The target is odorant binding protein 23 from Heliconius charithonia.

Target sequence: MRVLWCLFLVTLATVYAGNVKVEYVDIPNEYIPAIEKASSECVKKLNLEEEQITLQRFLNWELSDSPNTHKYIYCLGHDSGYFAEDGTILKDKVLAIMGKYRDRVDGVIDECNKVKYDNKHEEVYRKEVCFRDLSGLYFRL

Starting minibinder sequence: QPPLTAAEREERRDRARREYQKAAIKRIVELGPGGPNYEEYLRQVAEFLEKVREFEAEKAAREAQ

This is the structural model for those sequences.
Amino acid sequence: MRVLWCLFLVTLATVYAGNVKVEYVDIPNEYIPAIEKASSECVKKLNLEEEQITLQRFLNWELSDSPNTHKYIYCLGHDSGYFAEDGTILKDKVLAIMGKYRDRVDGVIDECNKVKYDNKHEEVYRKEVCFRDLSGLYFRL
Amino acid sequence: QPPLTAAEREERRDRARREYQKAAIKRIVELGPGGPNYEEYLRQVAEFLEKVREFEAEKAAREAQ
């Protein structure tokens, strides 16, 4: 009977975790070509074609937490113009594409920019996770 | 001692919202998604986003008047 209580508690915790509602934001058409180009160039220059790393899988959060994923996300973020070379989120660039979500994400960017890691590839990845979780937004093409 | 204008009341609400969000985001970032309290992290994220949506709904309702 205590095993059933443990399974019940795990199920309740899973239900609470699965009840986080997210909103989907279409990337404005005018930004898509630049982001797709940056993604393709990052995959090529990092020699990641065999890793099945794509912009679509990144935006769906389907990429593994791996060093190659971190390298890709850093490269994409910097080369598409949303992160500085030092891993700082470029707040004005992000706000420009947020539309009605601008007021929601303003403070999220400020606090996520305080996330620091010794490894800049990991730092940018963790800032993306921070932004996803605290904005509640998933982007789509 | 004059009463607050509508603009001053709205600025007070916006400031209170920003102060709540800053404090809540700071606490959630400090817990971290990779920490030993991942269930608490997710609970606080869910509560925070619900509150954010509540603020947004209240503001939309005021602007529709």
């Amino acid at each position: 009977m205590r095993v059933l209580w443990c399974l019940f508690l795990v199920t309740l915790a899973t239900v609470y975790a699965g009840n986080v509602k997210v909103e989907y934001v279409d990337i404005p058409n005018e930004y898509i070509p630049a982001i797709e180009k940056a993604s393709s160039e990052c995959v090529k220059k990092l020699n990641l074609e065999e890793e099945q790393i794509t912009l679509q899988r990144f935006l769906n959060w389907e990429l593994s937490d791996s060093p190659n994923t971190h390298k890709y996300i850093y490269c994409l973020g910097h080369d598409s113009g949303y992160f500085a070379e030092d891993g700082t989120i470029l707040k004005d660039k992000v706000l420009a594409i947020m539309g009605k979500y601008r007021d929601r994400v303003d403070g999220v960017i400020d606090e996520c920019n305080k996330v620091k890691y010794d490894n800049k590839h990991e730092e940018v990845y963790r800032k993306e996770v921070c932004f996803r979780d605290l904005s509640g937004l998933y982007f789509r093409l | 001692q004059p009463p607050l204008t509508a603009a001053e009341r709205e600025e007070r609400r916006d400031r209170a919202r920003r102060e709540y969000q800053k404090a809540a985001i700071k606490r959630i970032v400090e817990l971290g998604p990779g920490g030993p309290n991942y269930e608490e992290y997710l609970r606080q994220v869910a509560e925070f986003l619900e509150k954010v949506r509540e603020f947004e709904a209240e503001k939309a309702a005021r602007e529709a008047q």

All structures and outcomes here are computed predictions, and real binding may differ.

## Step 1: Away from the interface

In the binder, Ala7 and Ala16 each change to Glu, Glu40 to Arg and Glu58 to Ala. None of the original residues touches the target consistently. Is this variant predicted to strengthen or weaken binding?

Prediction: It is expected to weaken binding greatly, and the starting design remains the current lead. The model cannot place the variant reliably. Every edit alters charge, but the contacts do not explain the loss.

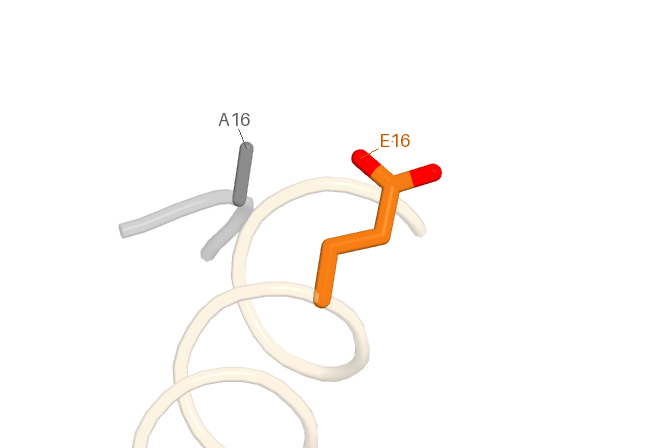
Ala16 to Glu on the starting pose, with the old side chain gray and the new one orange; target residues, blue in close-ups, are too distant to appear. Each close-up shows one of several predicted models, with close polar atoms joined by dashes; the text goes by what most predictions agree on, which may be fewer bonds.

## Step 2: Around the binder's Leu49 and Arg53

The edits are Val29 to Thr, Ala46 to Thr, Leu49 to Phe and Arg53 to Ala. Val29 and Ala46 only graze the target, while Leu49 rests on its Gly136. Arg53 hydrogen-bonds to the backbone of target Lys21 and forms a salt bridge with Glu23. Should we expect a boost in binding?

Prediction: No, expect a steep decline. No dependable pose emerges. Lost polar contacts or crowding by Phe could be responsible, but the edits cannot be separated.

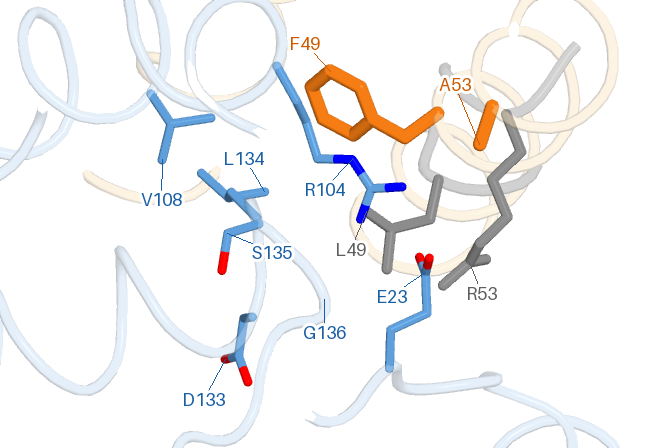
Leu49 to Phe and Arg53 to Ala on the starting pose, near target Glu23, Arg104 and Gly136.

## Step 3: Charges at positions 16 and 42

The binder takes Ala16 to Glu and Leu42 to Arg. Ala16 has no regular partner, while Leu42, on the second helix, leans on target Ala17. Should this count as a gain-of-binding variant?

Prediction: Yes, it gains predicted binding and becomes the current lead, carrying both edits forward. Neither new residue holds a steady target contact, so the interface offers no clear explanation. Charged side chains may simply suit these positions if they are exposed to water.

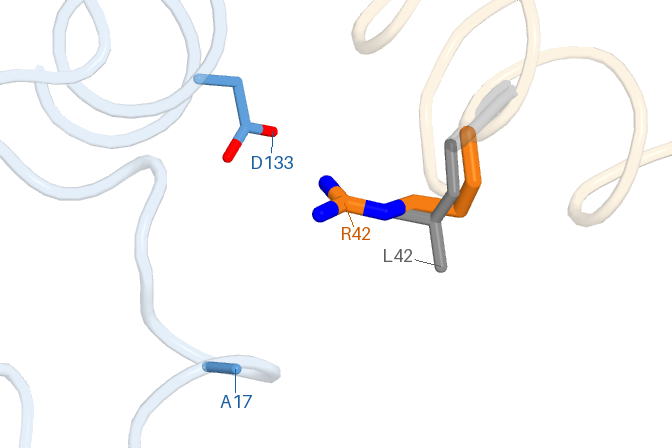
Leu42 to Arg, with target Ala17 and Asp133.

## Step 4: An isomer and an amide

Next come Ile25 to Leu and Arg53 to Gln. Ile25, on the binder's first helix, sits against target Val108, Glu111 and Leu134. Arg53 engages target Lys21 and Glu23 but lies near another positive charge, target Arg104. Is binding predicted to strengthen or weaken?

Prediction: Neither; predicted binding stays about the same, and the current lead stands. Leu25 keeps the old partners and adds target Gly107. Gln53 hydrogen-bonds to Glu23 and the Lys21 backbone, giving up both the salt bridge and the repulsion.

Elsewhere, binder Val29 meets target Glu111, binder Phe48 leaves target Leu134, and binder Glu56 nears the similarly charged target Glu23. The gains and losses may cancel.

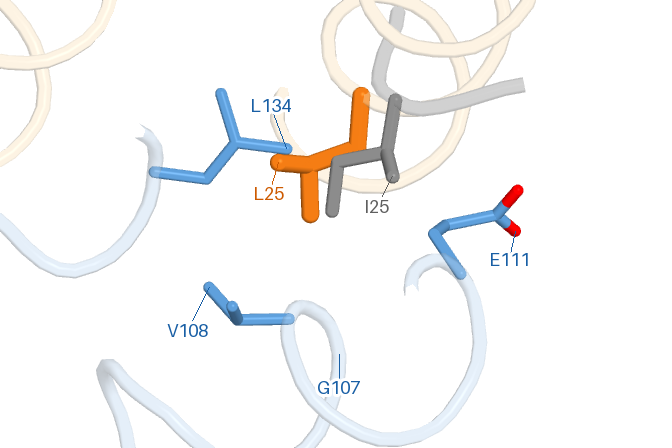
Ile25 to Leu, with target Gly107, Val108, Glu111 and Leu134.

## Step 5: Glutamate at 29, serine at 53

This step pairs Val29 to Glu with Arg53 to Ser. Val29 brushes target Val115, Cys130 and Leu134, and Arg53 reaches target Lys21 and Glu23. Should we expect these edits to boost binding?

Prediction: No, expect a large drop. The binder's placement becomes uncertain. Ser may be too short to reach Arg's partners, and Glu may sit poorly beside nonpolar residues.

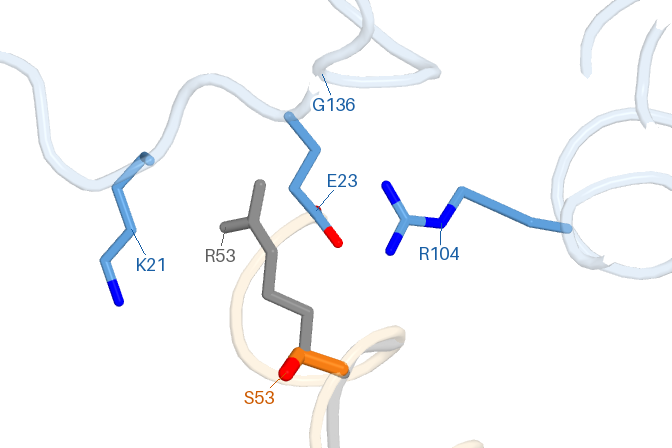
Arg53 to Ser on the lead's pose, with target Lys21, Glu23, Arg104 and Gly136.

## Step 6: Leucine at 25, lysine at 49

Ile25 to Leu returns alongside Leu49 to Lys. In the current lead, Ile25 covers the patch around target Val108, and Leu49 lies against target Ser135 and Gly136. Is this a gain-of-binding variant?

Prediction: No, it loses much of its predicted binding, with no convincing pose. Since Leu25 is tolerated in step 4, suspicion falls on Lys49, which puts a charge where a nonpolar side chain fits closely.

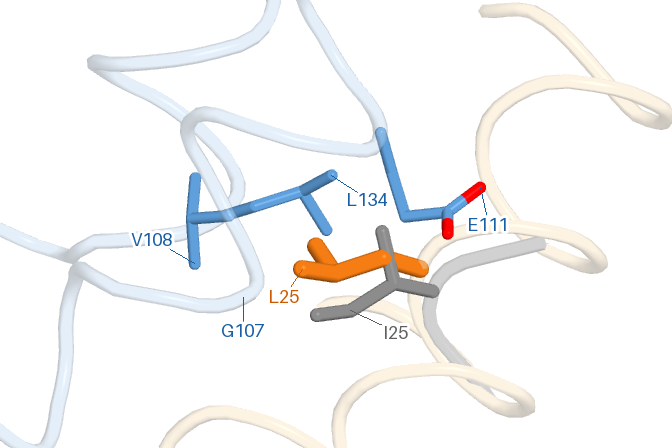
Ile25 to Leu on the lead's pose, with target Gly107, Val108, Glu111 and Leu134.

## Step 7: Across both helices

The edits are Arg17 to Thr, Val29 to Lys, Tyr41 to Arg and Val52 to Phe. Arg17 and Val29 make only glancing contact. Tyr41 lies against target Asp133 and hydrogen-bonds to it, while Val52 touches target Arg104. Is the variant predicted to bind more strongly or more weakly?

Prediction: It is predicted to bind far more weakly, and cannot be placed with confidence. Losing the Tyr contact or crowding position 52 could contribute, though neither is tested alone.

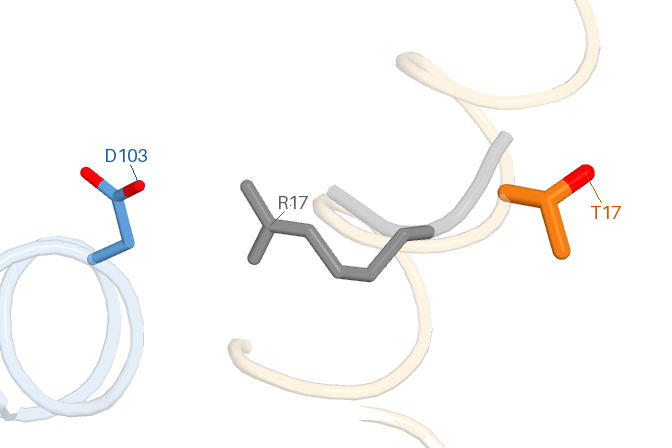
Arg17 to Thr on the lead's pose, beside target Asp103.

## Step 8: Along the second helix

Here the binder takes Tyr41 to Ile, Arg42 to Ala, Leu49 to Met and Glu56 to Leu. Tyr41 contacts target Asp133, Arg42 has no steady partner, Leu49 meets target Ser135 and Gly136, and Glu56 forms a salt bridge with target Arg104. Should we expect a boost?

Prediction: No, expect binding to fall sharply. The model finds no reliable arrangement. Nonpolar replacements cannot supply the hydrogen bond or the salt bridge, which is a plausible cause.

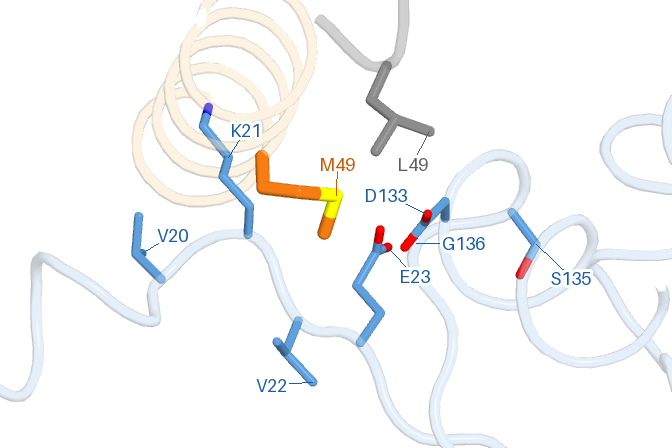
Leu49 to Met on the lead's pose, near target Val20, Lys21, Ser135 and Gly136.

## Step 9: Threonine at 29, aspartate at 53

Val29 to Thr alters a light contact near target Val115, while Arg53 to Asp reverses the charge paired with target Glu23. Should this be considered a gain-of-binding variant?

Prediction: No, a heavy loss is predicted, and the pose is unresolved. Asp is short and would probably repel Glu23, although Thr29 may share the blame.

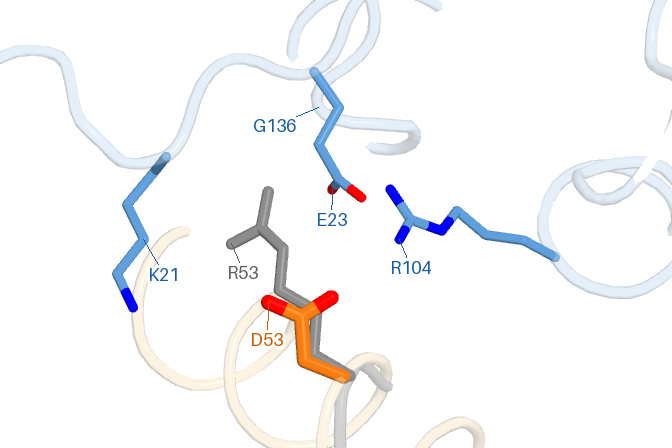
Arg53 to Asp on the lead's pose, with target Lys21, Glu23, Arg104 and Gly136.

## Step 10: A ring and a shorter acid

Arg53 to Tyr and Glu56 to Asp change the binder residues that form salt bridges with target Glu23 and Arg104, respectively. Are they predicted to strengthen or weaken binding?

Prediction: They are predicted to weaken it greatly. Tyr53 keeps the hydrogen bond to the target's Lys21 backbone and rests against Lys21 and Arg104, while Asp56 still pairs with Arg104. The link to Glu23 disappears, which may matter most, though the shorter acid could also contribute.

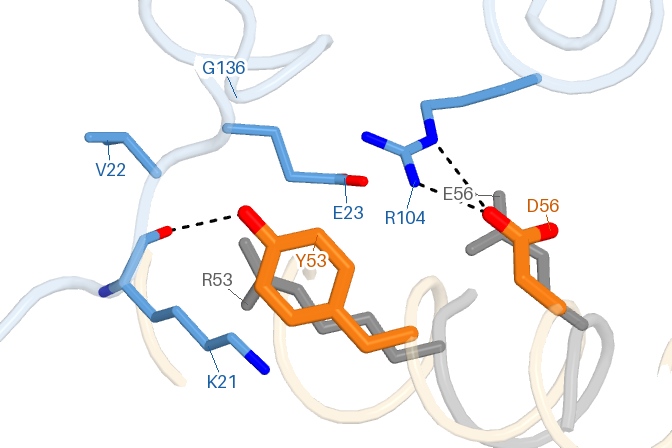
Arg53 to Tyr and Glu56 to Asp, near target Lys21, Glu23 and Arg104.

## Step 11: Position 25 and the binder's tail

Ile25 to Leu now comes with Glu63 to Ala. Ile25 touches target Val108, Glu111 and Leu134, while Glu63 has no lasting contact. Should we expect stronger binding?

Prediction: No, expect little change, so the current lead stays. Leu25 again adds target Gly107, and binder Phe48 again loses target Leu134. The similarly sized Leu seems to trade one contact for another.

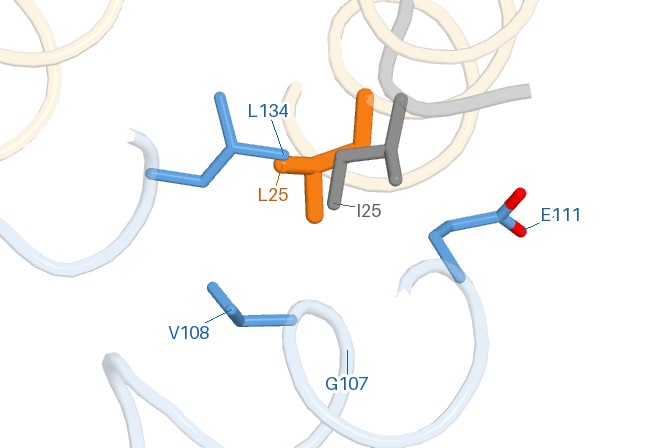
Ile25 to Leu among target Gly107, Val108, Glu111 and Leu134.

## Step 12: Reversing charges

The edits are Arg17 to Gln, Lys22 to Glu, Ile28 to Leu and Glu56 to Lys. Arg17 and Lys22 skim target Asp103 and Glu111, respectively. Ile28 sits on target Leu134, and Glu56 pairs with target Arg104. Does this qualify as a gain-of-binding variant?

Prediction: No, modelled binding is far weaker, with no trustworthy pose. Repulsion is a likely factor, since Lys56 would face Arg104 and Glu22 would lie near Glu111.

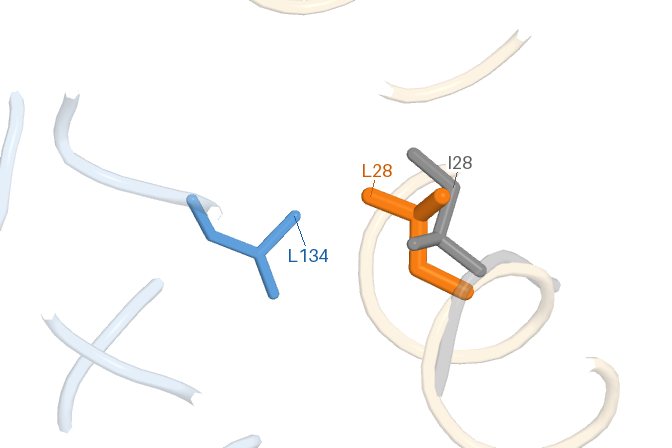
Ile28 to Leu on the lead's pose, beside target Leu134.

## Step 13: Early in the first helix

Arg9 to Gln and Glu11 to Ala remove binder charges that have no consistent target partner. Is binding predicted to strengthen or weaken?

Prediction: Neither; predicted binding is about the same, and the current lead is kept. The new residues also lack steady contacts, which probably explains the indifference.

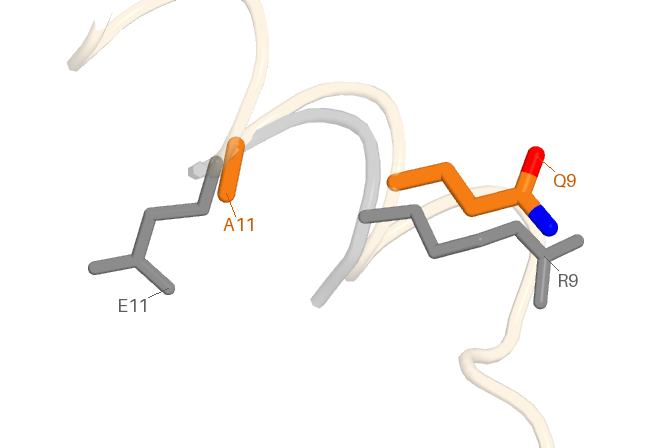
Arg9 to Gln and Glu11 to Ala, with no target residue near enough to draw.

## Step 14: Beside the target's Leu134

Ile25 to Leu is joined by Phe48 to Asp. Both original binder residues press against target Leu134. Should we expect this pair to boost binding?

Prediction: No, expect a severe decline. The model cannot settle on a pose. With Leu25 tolerated in steps 4 and 11, Asp48 is the likelier cause, as it replaces a large nonpolar ring with a small charged group.

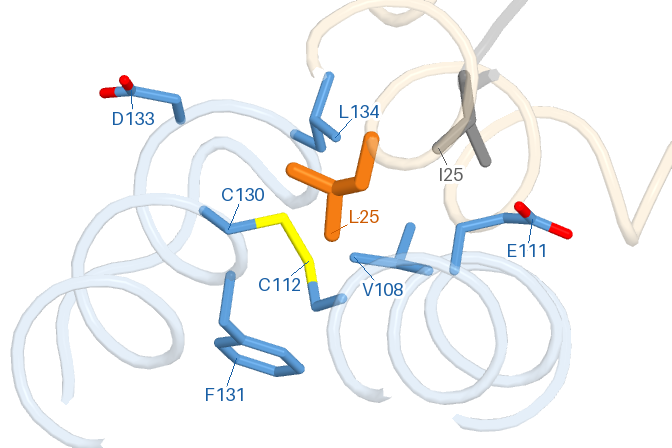
Ile25 to Leu on the lead's pose, near target Val108, Glu111, Cys130 and Leu134.

## Step 15: A run of aromatics

The binder takes Phe48 to Trp, Leu49 to Tyr, Glu56 to Phe and Lys59 to Tyr. Phe48 and Leu49 cover the target from Leu134 to Gly136, while Glu56 and Lys59 form salt bridges with target Arg104 and Asp103. Should this count as a gain of binding?

Prediction: No, a large loss is predicted, and no clear placement emerges. The rings cannot form those salt bridges and may overfill the interface, but no single edit can be blamed.

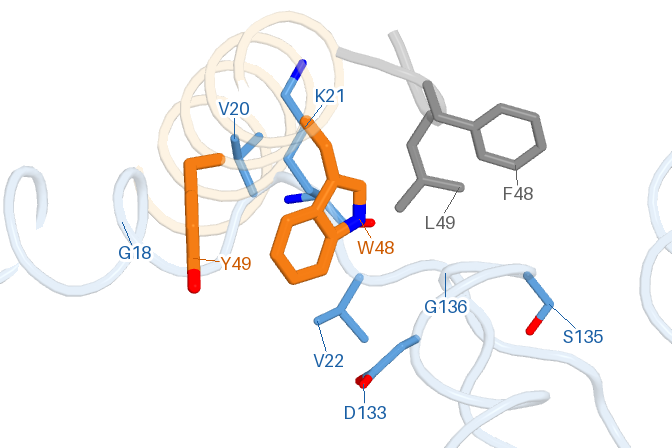
Leu49 to Tyr and Phe48 to Trp on the lead's pose, near target Val20, Lys21, Ser135 and Gly136.

## Step 16: Positions 11, 38, 48 and 53

The edits are Glu11 to Ala, Tyr38 to Glu, Phe48 to Tyr and Arg53 to Gln. Glu11 and Tyr38 lack steady partners, Phe48 touches target Leu134, and Arg53 engages target Lys21 and Glu23 close to Arg104. Is this variant predicted to strengthen or weaken binding?

Prediction: It is predicted to strengthen binding and becomes the current lead. Tyr48 stays on Leu134. Gln53 hydrogen-bonds to Glu23, losing the Lys21 contacts but also the repulsion from Arg104. Ala11 and Glu38 make no regular contact.

Easing repulsion while keeping a ring on Leu134 may help. However, Gln53 also appears in the neutral step 4, so the credit belongs to the combination.

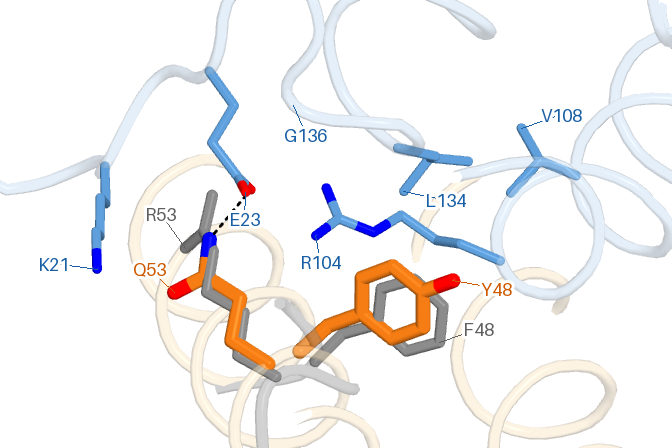
Arg53 to Gln and Phe48 to Tyr, near target Lys21, Glu23, Arg104 and Leu134.

## What this target wants

The best design overall comes from step 16 and is predicted to bind far better than the start. It carries Glu11 to Ala, Ala16 to Glu, Tyr38 to Glu, Leu42 to Arg, Phe48 to Tyr and Arg53 to Gln.

Final sequence: QPPLTAAEREARRDRERREYQKAAIKRIVELGPGGPNEEEYRRQVAEYLEKVQEFEAEKAAREAQ

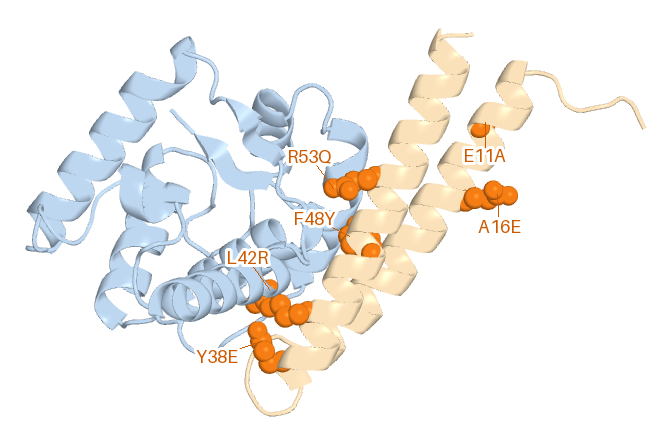
The final complex, with the target pale blue, the binder pale orange and side chains that differ from the start as orange spheres.

The predictions favor a largely nonpolar center. Binder Ile25, Ile28 and Phe or Tyr at 48 gather around target Leu134, with Leu an acceptable substitute at 25. Binder Leu49 rests on target Gly136, and binder Val52 on target Arg104.

Around that center, they favor matched polar partners: binder Tyr41 for target Asp133, binder Glu56 for target Arg104, and Gln or Arg at 53 to reach target Glu23. In the final model, binder Arg42 also pairs with Asp133 despite the nearby target Arg132. Binder Arg17 and Gln21 hydrogen-bond to the target backbone at Asp103 and Arg104, respectively.

The warnings are inferred from combined edits. The predictions favor keeping charge out of binder positions 29, 48 and 49, avoiding bulky rings at 49 and 52, and preserving both the negative charge at 56 and the link from position 53 to target Glu23.